# A nanobody against a HicA family toxin, change by change

A glutamate sat at the start of a target strand, with two loop glycines just before it and a leucine and an isoleucine just after. This strand and a neighbouring helix formed most of the binding site on a type II toxin-antitoxin system HicA family toxin from Microbacteriaceae. All structures and binding effects described here came from computer prediction, with no laboratory test.

Target sequence: MKAREVITKITSQGGELIRQRGSHRFFRIEVNGVVAHTTVSGKDRDDIPAGLLSKIDRDLAPALGKGWTKK

Starting nanobody (VHH) sequence: QVQLVESGGGLVQPGGSLRLSCVASGFTSSKYIMNWFRQAPGKEREFVAGVSSDDDGAYYADSVKGRFTVSRDDAKNTVYLQMNSLKPEDTGVYYCKRVDDRRGYSLWGQGTQVTVSS

Modelled complex:
């Protein structure tokens, strides 16, 4: 899954870009009063390693539910 | 001294268009991530669109993707939200936000009302 695709899933759910340092983009989401944050590393066309994708899924799971990256 | 002022809201029929402006004073807006939020009556403030400081990348909520375009004009220190194909569910107060994650601050404008109604 490309970093661009992961970011699109985050922003489509209402996540906001809150910081960018080089290829590291930081996102915040709030759903029903639950706030969560994650970082997406990589340029838009880079593949996200499976370990990083699992961390991103876990980071936003309190707001979006576990496995939201697969939906 | 530092502020954001939104303008360009109004009453429009479904299918219409509006362009919102967010004029920054006291700082250079191109150095910051600039986001648009909206708040409908009885709902929480929600992300609409944003533009990065680094590469001018644009980001959109799913509900507005393909209809709204965020842009900036650095010469005027202004961020725009072009809203096309407006729907009644787009009704709300639209806020411009400067993101400053170094200190956990955010600078918000006072908002501009958008009403989409027949």
């Amino acid at each position: 899954m490309k970093a661009r695709e992961v970011i699109t899933k985050i922003t489509s759910q209402g996540g906001e870009l809150i910081r960018q340092r080089g290829s590291h983009r930081f996102f915040r989401i709030e759903v029903n009063g639950v706030v969560a944050h994650t970082t997406v590393s990589g340029k838009d066309r880079d593949d996200i390693p499976a370990g990083l994708l699992s961390k991103i899924d876990r980071d936003l799971a309190p707001a979006l539910g576990k496995g939201w990256t697969k939906k | 001294q530092v502020q954001l002022v939104e303008s360009g809201g109004g009453l429009v029929q479904p299918g219409g268009s509006l362009r919102l402006s967010c004029v920054a004073s006291g700082f250079t807006s191109s150095k910051y991530i600039m986001n648009w939020f909206r708040q409908a009556p009885g709902k929480e403030r929600e992300f609409v669109a944003g533009v990065s400081s680094d590469d001018d990348g644009a980001y959109y909520a799913d509900s507005v993707k393909g209809r709204f375009t965020v842009s900036r004009d650095d010469a005027k220190n202004t961020v725009y939200l072009q809203m096309n194909s407006l729907k009644p569910e787009d009704t709300g107060v639209y806020y411009c936000k400067r993101v400053d994650d170094r200190r956990g601050y955010s600078l918000w404008g006072q908002g501009t009302q958008v009403t989409v109604s027949s």

Residues are numbered sequentially along each chain, without an antibody numbering scheme. Every change was made in the nanobody, and each mutant was compared with the working design, the best one up to that point.

## 1. I33R and N35Y

In CDR1, I33 lay against target L17, I18 and R19, while N35 hydrogen-bonded to target E16 and the backbone of L17. The predicted call on the pair was a sharp reduction in binding, and both were dropped. No reliable pose emerged. Arginine may have been repelled by R19, or tyrosine may have crowded the strand, but the two effects could not be separated.

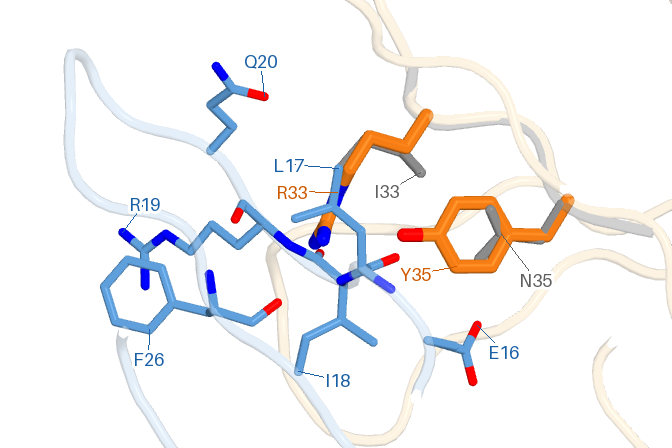
I33R and N35Y laid onto the earlier pose near target E16 to Q20, with old side chains gray, new ones orange and target residues blue. Dashes in these pictures mark polar contacts in a single prediction; the discussion ignores those that don't recur across predictions.

## 2. Y59P

Y59, in CDR2, packed against target I7, T11 and L17 and hydrogen-bonded to target R25. Versus the working design, Y59P was predicted to be a far weaker binder and was discarded. The model could not place it with confidence. Proline has neither the aromatic surface nor the hydroxyl that probably let tyrosine join these helix and strand residues.

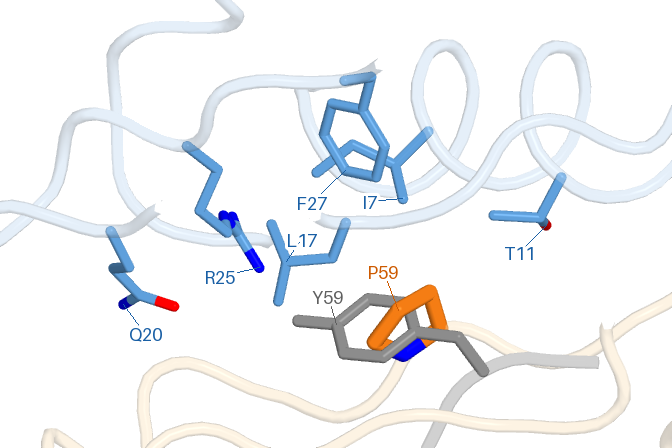
Y59P with target I7, T11, L17 and R25.

## 3. D101Y

D101, in CDR3, rested on target R19 and formed a salt bridge with it. The modelled interaction of D101Y lost much of its strength, so aspartate stayed. The pose became uncertain. The change removed a charge and added a bulky ring, and either could have contributed.

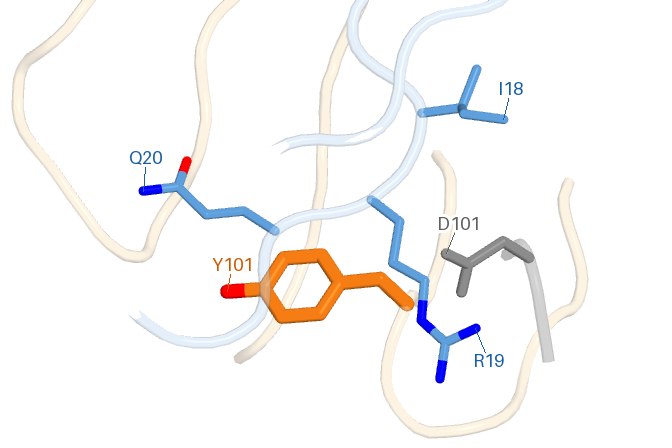
D101Y laid onto the earlier pose beside target I18, R19 and Q20.

## 4. N35R

This mutant changed only N35, the hydrogen-bond partner of target E16 and the L17 backbone. N35R was predicted to reduce binding severely and was set aside. It yielded no trustworthy complex. Although arginine could in principle pair with E16, a short amide probably fitted this close to the strand where larger side chains did not.

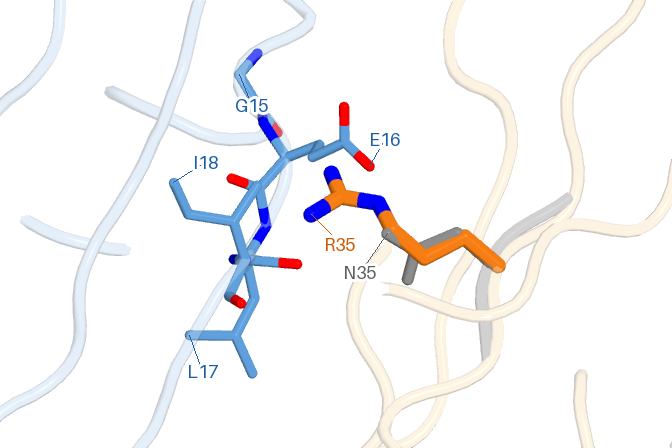
N35R laid onto the earlier pose near target G15, E16, L17 and I18.

## 5. K97Q

K97, at the base of CDR3, made a salt bridge with target E16. By prediction, K97Q was much the weaker binder, and lysine was retained. No convincing pose was found. Glutamine can donate hydrogen bonds, but it is shorter and neutral, so it probably left E16 without a countercharge.

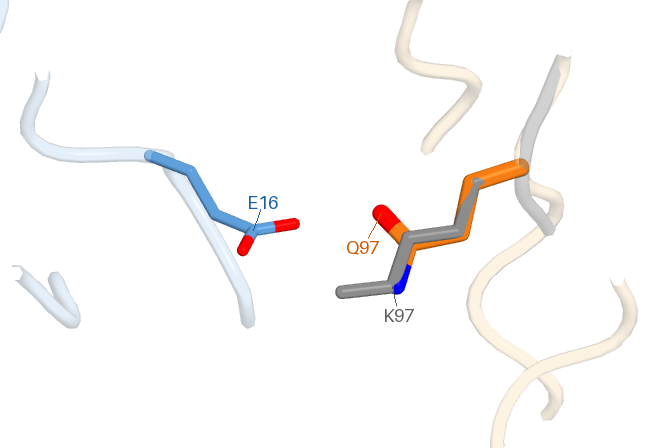
K97Q laid onto the earlier pose beside target E16.

## 6. V99I

V99, in CDR3, packed against target I18. The computed interaction gained strength with V99I, which entered the working design. I99 still lay on I18, and its extra carbon probably filled that hydrophobic contact better. Meanwhile, the salt bridge from nanobody D101 to target R19 disappeared, suggesting that this bridge was not essential.

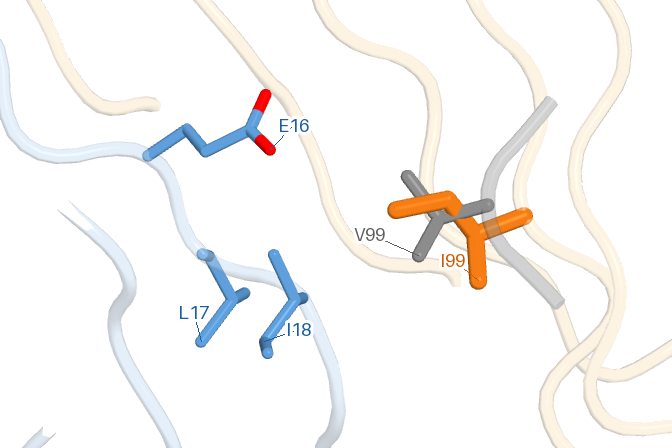
V99I with target E16, L17 and I18.

## 7. S52F

S52, in CDR2, hydrogen-bonded to target Q20. The prediction for S52F was a steep drop in binding, and it was rejected. Its placement on the toxin was unreliable. Phenylalanine cannot make serine's hydrogen bond and probably needed more room than the position offered.

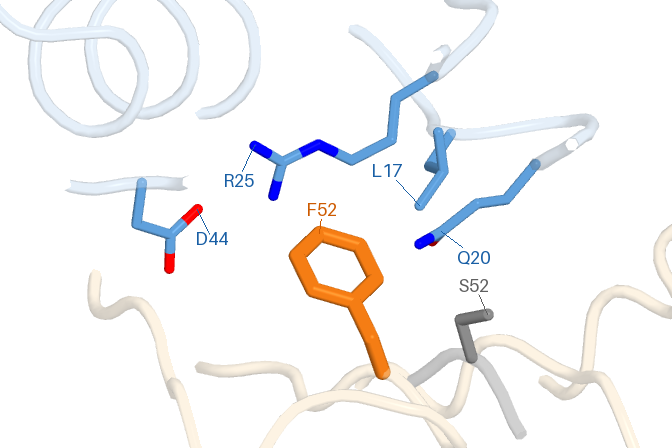
S52F with target L17, Q20, R25 and D44.

## 8. D54L

D54, also in CDR2, packed against target Q20, although their initial hydrogen bond was absent by this stage. Versus the working design, D54L was predicted to be the stronger binder and was carried forward. L54 also lay on Q20. A nonpolar side chain may have covered the glutamine's methylene groups without the cost of stripping water from a carboxylate.

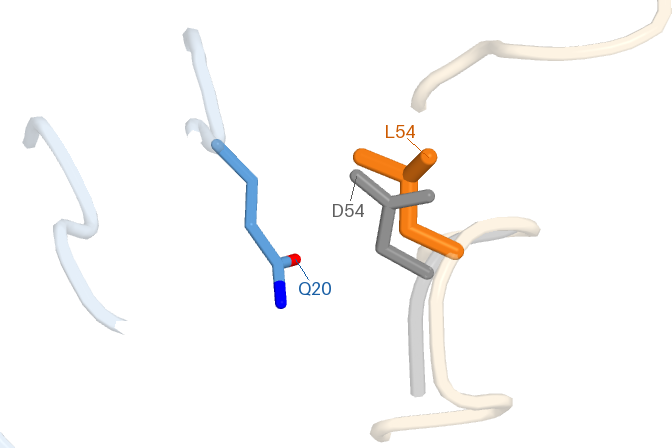
D54L beside target Q20.

## 9. K97H

Here histidine replaced K97, the salt-bridge partner of target E16. The modelled interaction weakened greatly, and lysine again stayed. No dependable pose was obtained. Histidine is shorter than lysine and mostly uncharged at neutral pH, so, like glutamine, it probably lacked the reach and charge that E16 called for.

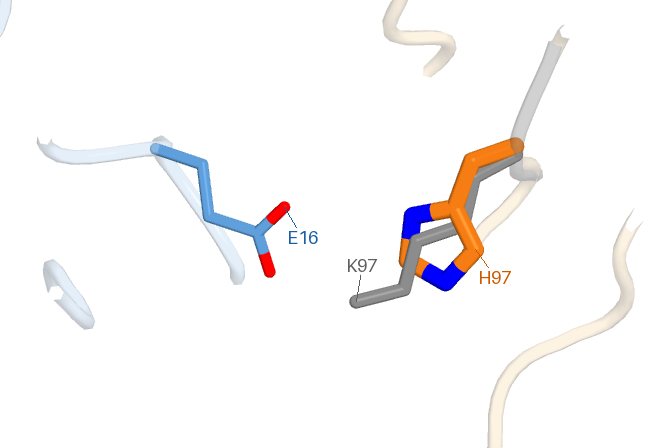
K97H laid onto the earlier pose beside target E16.

## 10. R102D

R102, in CDR3, only grazed target R21. The predicted call on R102D was essentially no effect on binding, so the working design kept arginine. D102 made no lasting contact with the toxin. Swapping like charges for opposite ones might have looked helpful, but this position was probably too peripheral to matter.

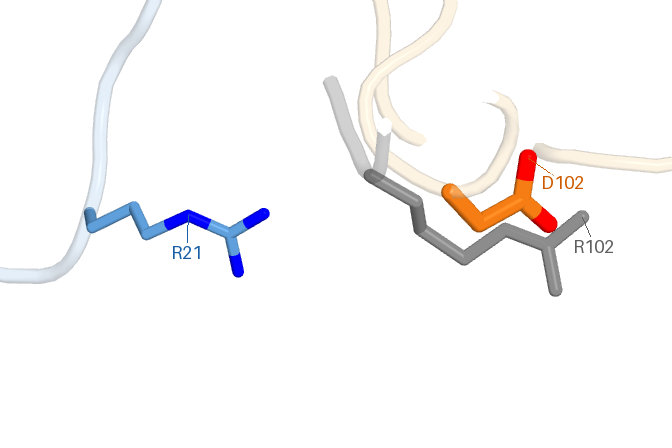
R102D near target R21.

## 11. Y59S

Serine replaced Y59, which touched target I7, T11 and L17 and hydrogen-bonded to target R25. Y59S was expected to bind far more weakly than the working design and was not kept. The model settled on no credible pose. Serine retained a hydroxyl, but was presumably too short to reach R25 or cover the hydrophobic patch.

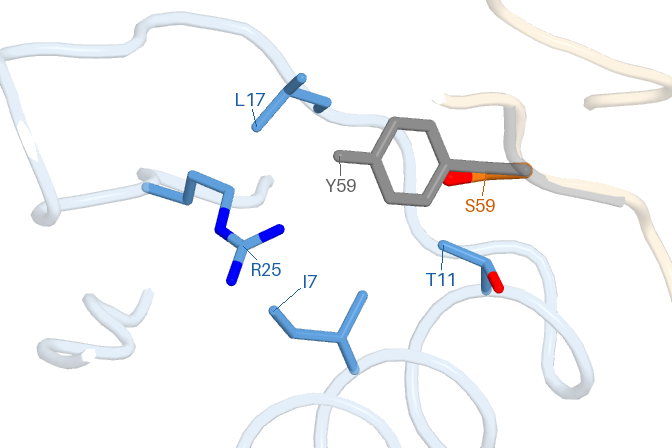
Y59S laid onto the earlier pose with target I7, T11, L17 and R25.

## 12. S52L and I99R

Before these changes, S52 hydrogen-bonded to target Q20 and I99 packed against target I18. The computed interaction lost a great deal of strength, and neither change was adopted. The complex could not be modelled confidently. Leucine removed a hydroxyl and added bulk, while arginine brought charge to a hydrophobic contact, so either or both could have been responsible.

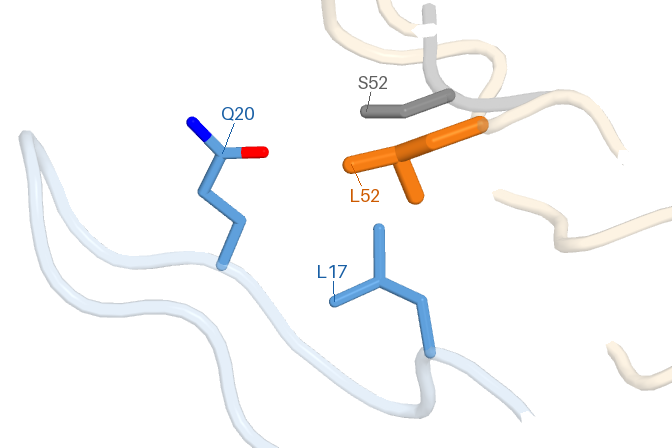
S52L with target L17 and Q20.

## 13. I33T

I33 spanned target L17, I18 and R19. I33T was predicted to reduce binding greatly, so isoleucine remained.

The pose shifted, with T33 touching L17 and hydrogen-bonding to target Q20. Nanobody S52 and S53 gained hydrogen bonds to target D44 and Q20, respectively, and nanobody F47 left target G14 and G15 for T11. Nanobody N35 lost its bond to the L17 backbone. The new polar contacts apparently did not compensate for the lost fit along the strand.

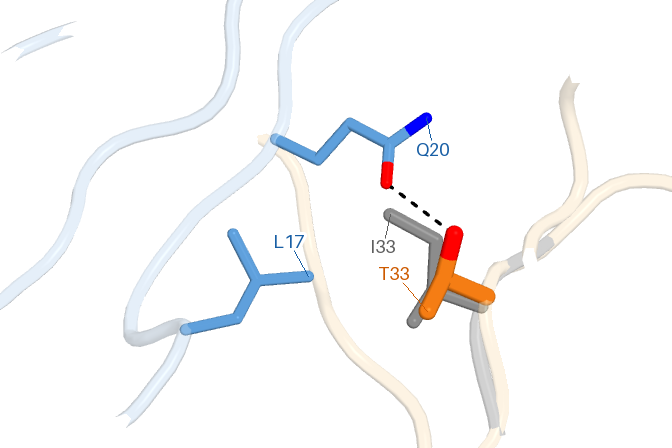
I33T with target L17 and Q20, with the old binder laid onto the new pose.

## 14. L54F and A58T

In CDR2, L54 lay on target Q20, while A58 had no consistent target contact. The double mutant was predicted to be the stronger binder and became the working design. F54 stayed on Q20, and T58 likewise made no regular contact. The broad ring may have covered Q20 better, but an indirect contribution from threonine could not be excluded.

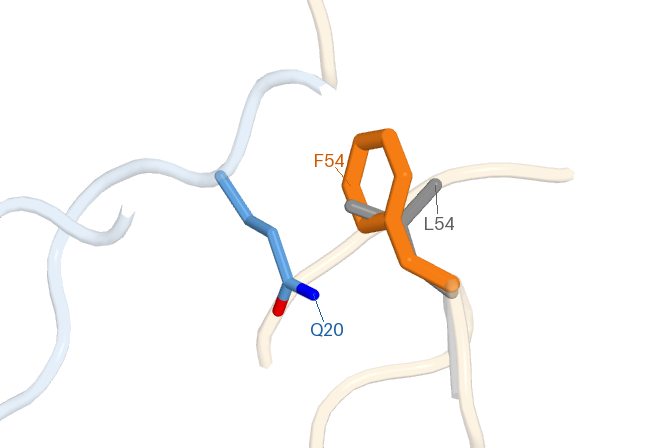
L54F beside target Q20.

## 15. F54A

This change replaced F54, which rested on target Q20, and left T58 in place. The modelled interaction lost strength, so phenylalanine was kept. A54 still touched Q20, but with just a methyl group. This suggested that nonpolar surface area mattered here, though it did not establish that phenylalanine alone surpassed leucine.

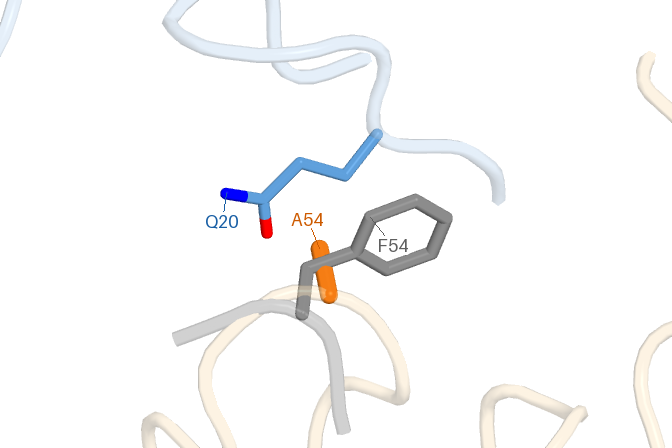
F54A beside target Q20.

## 16. Y59I

Isoleucine replaced Y59, with its packing on target I7, T11 and L17 and its hydrogen bond to target R25. The predicted call was a large reduction in binding, and tyrosine stayed. No reliable pose resulted. Together with proline and serine, this suggested that neither hydrophobicity nor a hydroxyl sufficed on a shorter side chain.

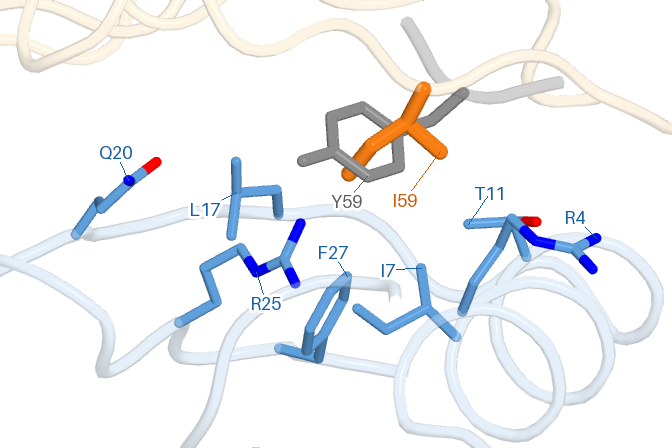
Y59I with target I7, T11, L17 and R25.

## The resulting design

The best design was mutant 14, which differed from the start by D54F, A58T and V99I. It had a confidently modelled interface and was predicted to bind far better than the starting nanobody.

Final sequence: QVQLVESGGGLVQPGGSLRLSCVASGFTSSKYIMNWFRQAPGKEREFVAGVSSFDDGTYYADSVKGRFTVSRDDAKNTVYLQMNSLKPEDTGVYYCKRIDDRRGYSLWGQGTQVTVSS

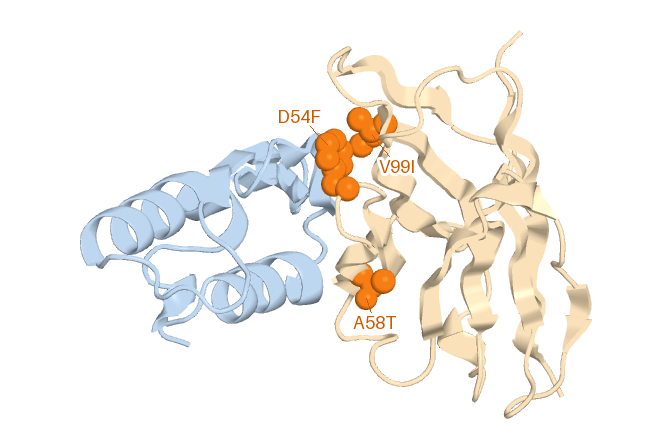
The whole final complex, with the target pale blue, the binder pale orange and side chains that differ from the start as orange spheres.

## What this target wanted from a binder

The predictions favored a close fit along the target strand from E16 to Q20. Target E16 was best served by a long, positive side chain at nanobody position 97 and a small amide at 35, which also bonded to the L17 backbone. The hydrophobic stretch at target L17 and I18 suited isoleucine at nanobody positions 33 and 99. Target Q20 favored a small hydrogen-bonding residue at nanobody position 52 and a large nonpolar one at 54, and also bonded to nanobody D55 in the final model.

Toward the helix, the predictions favored tyrosine at nanobody position 59, linking target I7, T11, L17 and R25. Framework residues completed the interface but were never varied: F37 and F47 lay against target E16, F47 also covered G14 and G15, and D62 and K65 bonded to target S12.

The predictions argued against losing the charge at nanobody position 97, adding bulk at 35 or 52, making 33 polar, shrinking 54 to alanine, or replacing Y59 with a nonaromatic residue. Tyrosine at 101 was also disfavored, even though the salt bridge there proved dispensable, and reversing the peripheral charge at 102 brought no predicted benefit.